# Recognition of an RCK C-terminal domain by an antibody Fv

The target was an RCK C-terminal domain-containing protein from Nostocales: MALGLTSVKITLNSCHCGMVLTTLQLPEKCLVMGIVRDNLLILASAEPIIWYGDYVLAIALSQALVPALKVALNKKHPIHYSHKECFIKNLTIRQ

The starting antibody Fv had these chains: VH: QVQLVQSGAEVKKPGASVKVSCKASGYTSIFDAIHWVRQAPGQGLEWMGYILTGIGLTKYHQNFKDRVTMTRDTSISTAYMELSRLRSDDTAVYYCARPDVESQNLAVMAYWGQGTTVTVSS VL: DIVMSQSPSSLSASVGDRVTITCKSSQSLLYSYNGKNGLAWYQQKPGKSPKLLIYWASTRQSGVPDRFSGSGSGTDFTLTISSLQPEDFATYYCQQAASPSTFGQGTKLEIK

Predicted complex (target, then binder):
């Protein structure tokens, strides 16, 4: 398979918590496809808000891009901040 | 049209393992899932787990997690369910099933295989 | 696991009757994400694989006759067959899809 498929489980300290999935800033030639939440596949076209415990499903246009995609999807707050701080930052970016 | 074709009936002894295959035909998606559901004679449906065939993510029901392994071979569009340490109460018809991506619910089983009878007897 | 309880366990009815089967869950099946309930209904005829009838509690699967309808929310759900046909003899199962799936025990419908 030429495309790089990957997933990342969203933790409480993820900087993506509270972001709309389609607004994530990903490396070039990478895109989100959807999330899995409690056996539910929510496609990116539904513009879901990311929550802790979600699996974000994404593709890279080549296998070589998968490490950079995983780093972007795994972006964590660099200090042990609360979920609220990460959520507030993400809302400001969306607006 | 989506079809799921399962491997043939199996007769096993207690303590053995069985591996059932489920080959998908028709269009597939990177979001495809294959569920495994069994039905003991005269009984209802029992969900065993699923595998997301694109990424290999598995979820198993707790009653089976120590004995079941779900795998896939994407090159031949085939999913597998292996159940080990078989007991007589594992005698059942084993179904594979898949969601329709348009439902946006991985657990909704829109398409079903024909079933594979597994008999476990001394 | 979420426990799914169906009622009745069996019933007999005549062609043309309106039939109602209920399903109760031990926890709410409502997804706050979309306001829909993760509940499906299946039909199974003897010797055959299950067939999906209803998903999201009330959405009919393509190809399912419109005499089949689903309703309910939260923990209480109903499958209705508005005018029973001879081919509707089967066992009916509800299924929760809000967490690892579980099925109700089934309702056997016999046609008089």
């Amino acid at each position: 398979m030429a495309l790089g498929l990957t997933s990342v489980k969203i933790t409480l300290n993820s900087c993506h918590c509270g972001m709309v999935l389609t607004t994530l800033q990903l490396p070039e030639k990478c895109l989100v496809m959807g999330i899995v939440r409690d056996n539910l596949l929510i496609l990116a076209s539904a513009e879901p808000i990311i929550w802790y415990g979600d699996y974000v499903l994404a593709i890279a246009l080549s296998q070589a891009l998968v490490p950079a995609l995983k780093v972007a999807l795994n972006k964590k707050h660099p200090i042990h901040y609360s979920h609220k701080e990460c959520f507030i930052k993400n809302l400001t970016i969306r607006q | 049209q989506v079809q799921l074709v399962q491997s043939g009936a199996e007769v096993k002894k207690p303590g053995a393992s069985v591996k059932v295959s489920c080959k998908a035909s028709g269009y597939t998606s990177i979001f495809d899932a294959i569920h495994w559901v069994r039905q003991a004679p005269g009984q209802g449906l029992e969900w065993m787990g699923y595998i997301l065939t694109g990424i290999g993510l598995t979820k198993y029901h707790q009653n089976f997690k120590d004995r079941v392994t779900m795998t896939r071979d994407t090159s031949i569009s085939t999913a597998y369910m292996e159940l080990s340490r078989l007991r007589s109460d594992d005698t059942a018809v084993y179904y594979c099933a898949r969601p329709d991506v348009e439902s946006q619910n991985l657990a909704v089983m829109a398409y079903w295989g024909q079933g594979t009878t597994v008999t476990v007897s001394s | 696991d979420i426990v799914m309880s169906q009622s009745p366990s069996s019933l007999s009815a005549s062609v043309g009757d309106r039939v109602t089967i209920t399903c109760k869950s031990s926890q709410s099946l409502l997804y706050s994400y979309n306001g829909k309930n993760g509940l499906a209904w299946y039909q199974q005829k003897p010797g055959k694989s299950p067939k999906l009838l209803i998903y999201w509690a009330s959405t009919r699967q393509s190809g399912v006759p419109d005499r089949f309808s689903g309703s309910g929310s939260g923990t209480d759900f109903t499958l209705t067959i508005s005018s029973l046909q001879p081919e509707d003899f089967a066992t009916y199962y509800c299924q929760q899809a809000a967490s690892p799936s579980t099925f109700g025990q089934g309702t056997k419908l016999e046609i008089k």

The site consisted mostly of target β-strands, with a loop at Asp38 and Asn39. VH covered a hydrophobic surface that included target Leu5, Met33, Val36, Leu41, Leu43 and Leu57, and formed hydrogen bonds to Asn39. Aromatic residues of VL lay against target Leu40 and Ile42.

Binder residues are labelled VH or VL and numbered sequentially along each chain. At each step, a variant was made from the running best and ranked against it. All structures and outcomes were predicted by modelling, and none was measured in an experiment.

## CDR-L3 beside the target loop

The first step, VL p.Ser101Lys, reduced predicted binding. The serine, in CDR-L3, had only grazed target Asn39. A long, charged side chain may have been hard to accommodate there, but the variant could not be placed reliably enough to tell.

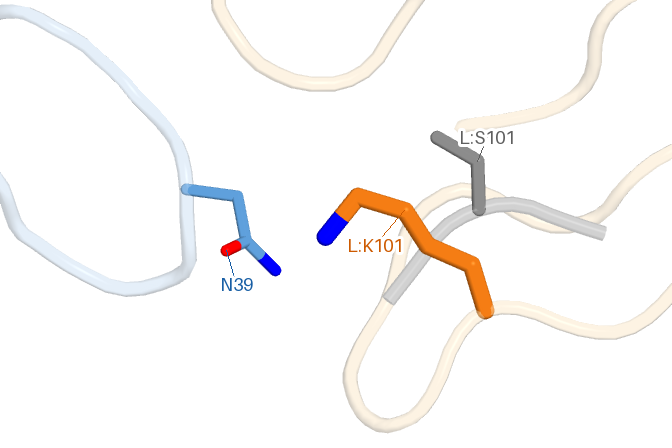
VL p.Ser101Lys is shown beside target Asn39, with the old side chain in gray, the new one in orange and the target in blue. The close-ups each come from a single predicted structure, whose polar contacts are dashed; some don't hold up in repeat predictions, and the text doesn't count them.

## CDR-H2 and CDR-H3 along the strands and loop

The paired substitution VH p.Gly54Tyr/p.Leu106Asn ranked far lower than the start. VH Gly54 in CDR-H2 had made slight contact with target Leu5. VH Leu106 in CDR-H3 had rested against target Val36, Asn39 and Leu41, with a main-chain hydrogen bond to Asn39. The variant's geometry was uncertain, and the cause could have been added bulk at one position, lost hydrophobic surface at the other, or both.

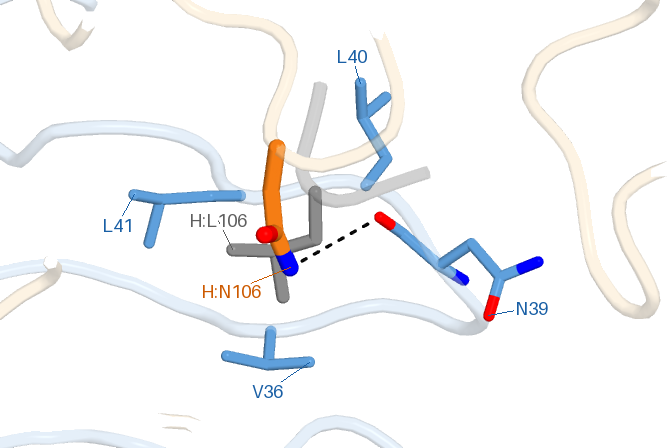
VH p.Leu106Asn is shown with target Val36, Asn39, Leu40 and Leu41.

With VH p.Ile55Val, predicted affinity increased greatly, and this variant became the running best. The isoleucine had contacted target Leu5, whereas the valine lay along Leu5, Thr6 and Ser7. Both residues are β-branched and hydrophobic, but valine is smaller by one carbon. The trimming probably let CDR-H2 settle more closely against the strand.

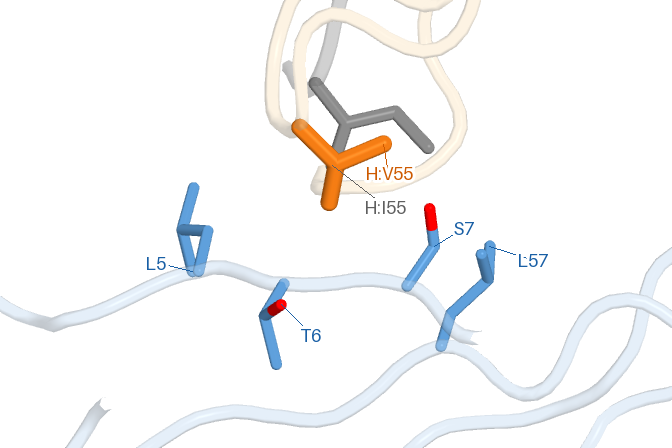
VH p.Ile55Val appears with target Leu5, Thr6, Ser7 and Leu57.

The neighbouring substitution VH p.Gly54Val was predicted to destabilize the complex strongly. Valine pressed against target Leu5, which glycine had hardly reached, so the added contact did not explain the result. The loop may have needed the small size or backbone freedom of glycine, a reading that also fitted the earlier variant with tyrosine here.

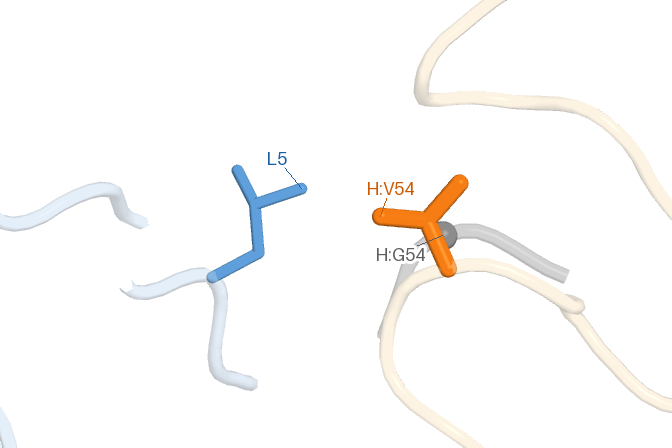
VH p.Gly54Val is drawn next to target Leu5.

VH p.Leu57Tyr, also in CDR-H2, ranked far below the running best. The leucine had leaned on target Tyr55, and no dependable arrangement emerged for its replacement. A larger, rigid ring may not have fitted the same space.

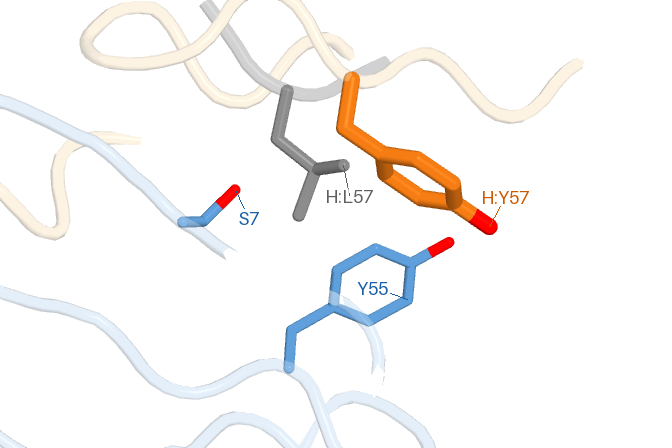
VH p.Leu57Tyr is shown with target Ser7 and Tyr55.

In CDR-H3, VH p.Asn105Asp decreased predicted affinity. Both residues made only marginal contact with target Asn39, so the contacts offered no explanation. Since the two are nearly identical in shape, the new negative charge was a possible cause.

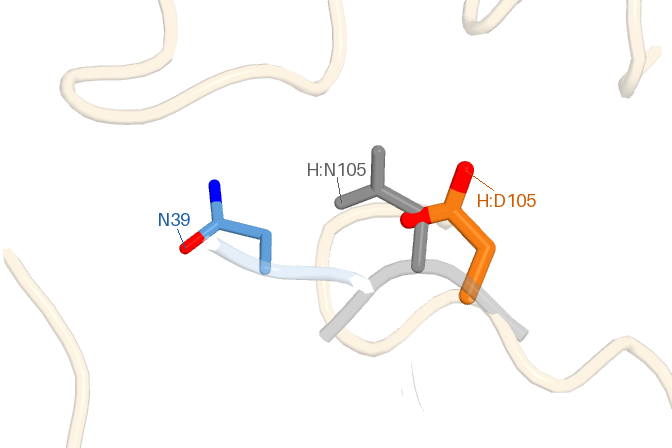
VH p.Asn105Asp appears beside target Asn39.

The next step, VH p.Leu57Lys, ranked lower. Lysine kept the contact with target Tyr55, presumably through its aliphatic stem, but brought a charge to a previously nonpolar position. Taken with the tyrosine variant, this suggested a preference for a medium-sized, uncharged aliphatic side chain.

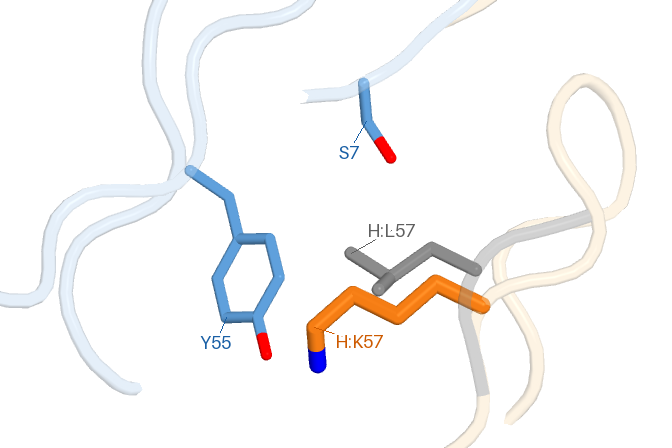
VH p.Leu57Lys is drawn with target Ser7 and Tyr55.

## CDR-H1 on the hydrophobic surface

Predicted binding was greatly reduced by VH p.Phe31Val. In the running best, the phenylalanine spanned target Met33, Gly34, Leu41, Leu43 and Leu57, whereas valine reached only Leu41. A hydrogen bond appeared elsewhere, from VH Lys59 to the backbone of target Asp38, but apparently could not make up for the lost nonpolar coverage.

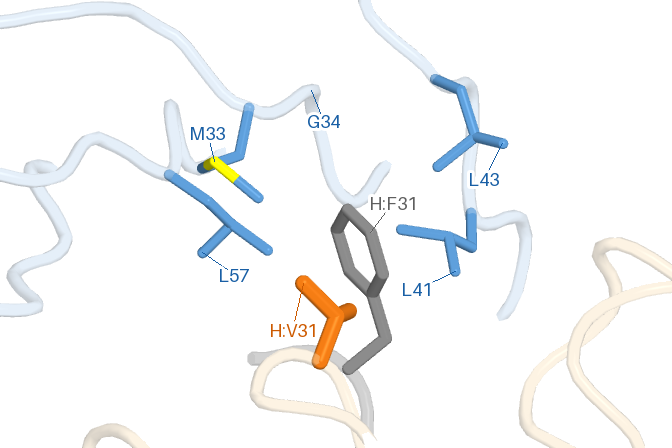
VH p.Phe31Val is shown among target Met33, Gly34, Leu41, Leu43 and Leu57.

At the same position, VH p.Phe31Trp was predicted to destabilize the complex, though less severely. Tryptophan retained the contacts with target Met33, Leu41, Leu43 and Leu57 but lost the one with Gly34. An aromatic ring thus seemed to suit this surface, with the smaller phenyl group seating better than the indole.

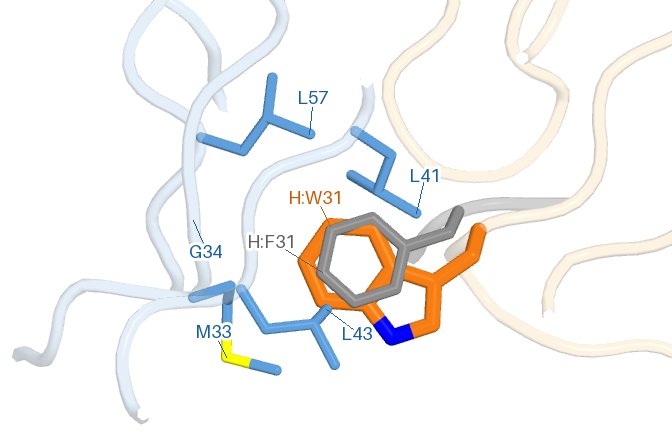
VH p.Phe31Trp is shown among target Met33, Gly34, Leu41, Leu43 and Leu57.

## The tyrosines around target Asn39 and Leu40

The combination VH p.Tyr50Phe/VL p.Tyr33Arg ranked far lower. VH Tyr50 had formed a hydrogen bond to target Asn39, while VL Tyr33 in CDR-L1 had covered target Leu40 and Ile42. Phenylalanine lacks the hydroxyl group, and arginine is generally a poorer partner for aliphatic residues. The model gave no trustworthy structure, and the effects of the two substitutions could not be separated.

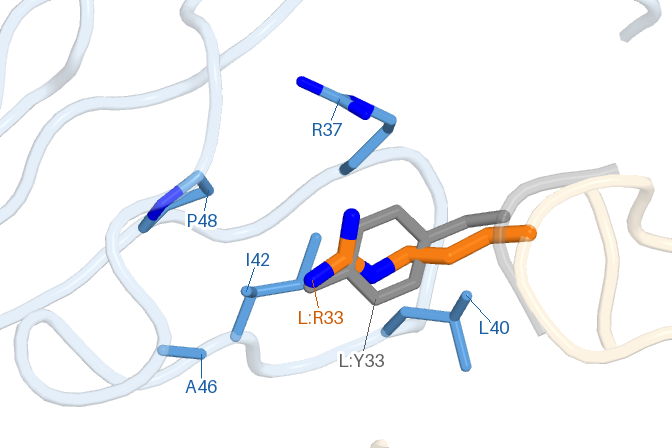
VL p.Tyr33Arg appears with target Arg37, Leu40, Ile42, Ala46 and Pro48.

With VL p.Tyr31Arg, also in CDR-L1, predicted affinity decreased. In the running best, this tyrosine made a hydrogen bond to the backbone of target Asp38 and lay against Leu40. Arginine preserved the bond but not the packing, which implied that the ring made its own contribution.

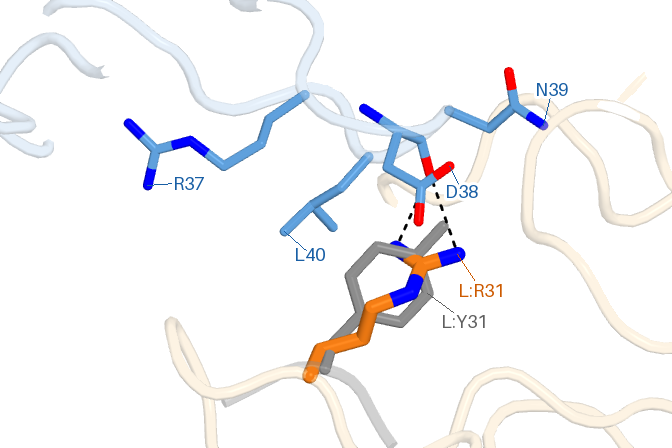
VL p.Tyr31Arg is drawn with target Arg37, Asp38, Asn39 and Leu40.

The single substitution VH p.Tyr50Ile sharply reduced predicted binding. An isoleucine side chain could not reproduce this CDR-H2 tyrosine's hydrogen bond to target Asn39, and the variant's placement was unresolved. Both variants at this position were consistent with a need for the hydroxyl, although isoleucine removed the ring as well.

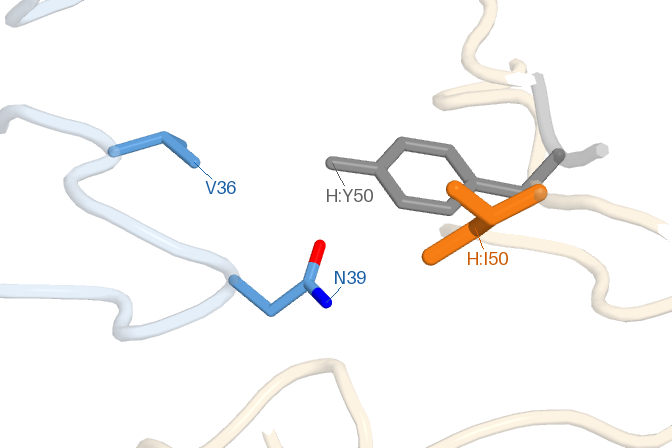
VH p.Tyr50Ile is shown with target Val36 and Asn39.

## CDR-L3 and CDR-H3 at the loop and adjoining strand

VL p.Ala98Leu left predicted binding essentially unchanged and was not carried forward. The alanine had skirted target Asp38 and Asn39, and the leucine formed a hydrogen bond to Asn39 through its backbone. Neither that bond nor the larger side chain brought an evident net benefit.

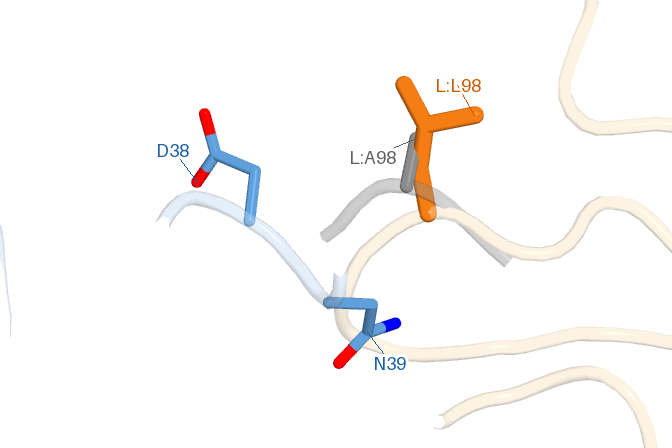
VL p.Ala98Leu appears beside target Asp38 and Asn39.

VH p.Gln104Arg/VL p.Pro100Glu was predicted to stabilize the complex, and both substitutions entered the running best. VH Arg104 kept the glutamine's main-chain hydrogen bond with target Leu41 and added packing against Leu41 and Leu43, plausibly through its long aliphatic stem. VL Pro100 had bonded to target Asn39 through its backbone, whereas Glu100 made no persistent target contact. The backbone of VL Ser99 bonded to Asn39 instead. Because the substitutions came together, neither could be credited alone.

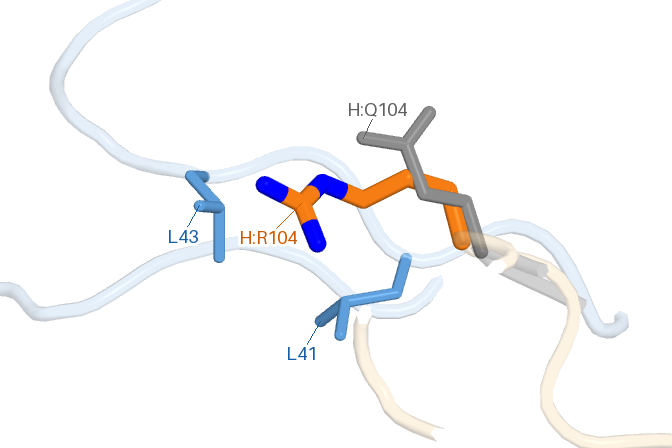
VH p.Gln104Arg is drawn with target Leu41 and Leu43.

On that background, VL p.Glu100Gly improved predicted binding and was retained. Unlike the glutamate, glycine formed a backbone hydrogen bond to target Asn39. The bond from VL Ser99 disappeared, while VL Tyr31 gained one to the Asn39 backbone. Removing the charged side chain may have let CDR-L3 fit more closely around the target loop.

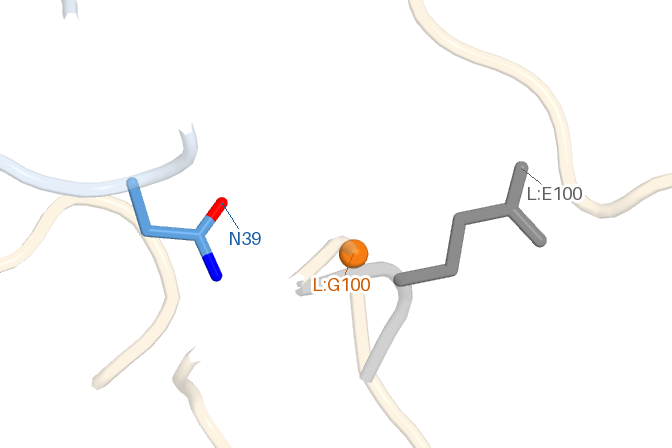
VL p.Glu100Gly is shown next to target Asn39.

## The interface as a whole

The best design overall ranked far higher than the start and carried VH p.Ile55Val/p.Gln104Arg and VL p.Pro100Gly: VH: QVQLVQSGAEVKKPGASVKVSCKASGYTSIFDAIHWVRQAPGQGLEWMGYILTGVGLTKYHQNFKDRVTMTRDTSISTAYMELSRLRSDDTAVYYCARPDVESRNLAVMAYWGQGTTVTVSS VL: DIVMSQSPSSLSASVGDRVTITCKSSQSLLYSYNGKNGLAWYQQKPGKSPKLLIYWASTRQSGVPDRFSGSGSGTDFTLTISSLQPEDFATYYCQQAASGSTFGQGTKLEIK

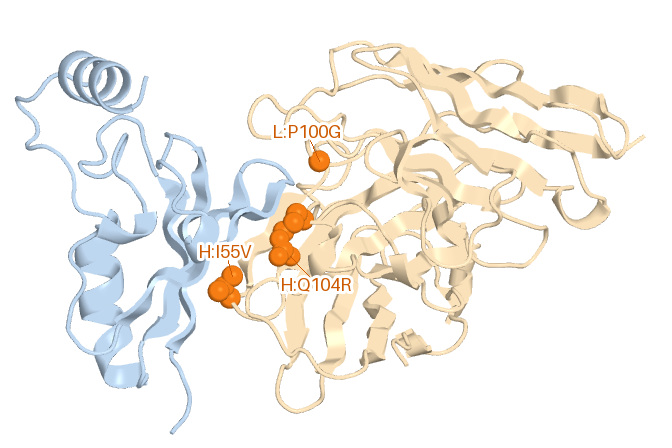
The whole final complex is shown with the target in pale blue, the binder in pale orange and the side chains that differ from the start as orange spheres.

The predictions favored closely fitted nonpolar contacts on the target's strands. Phenylalanine at VH 31, beside VH Ile30, covered the surface around target Met33. Valine at VH 55 followed target Leu5 to Ser7, and leucine at VH 57 met target Tyr55. VH Leu106 and Arg104 each combined packing on target Leu41 with a main-chain hydrogen bond, although the arginine was never assessed as a single substitution. The aromatic side chains of VL Tyr31, Tyr33 and Trp56 gathered around target Leu40.

At target Asn39, the predictions favored hydrogen-bond partners, supplied in the final model by VL Tyr31 and the backbones of VH Leu106, VL Ala97 and VL Gly100. They also favored keeping tyrosine at VH 50, even though its bond was not among the final model's main contacts. They argued against adding a side chain at VH 54, shrinking or enlarging VH Phe31, placing tyrosine at VH 57, and having charged residues at VH 57 and 105 or VL 31, 100 and 101.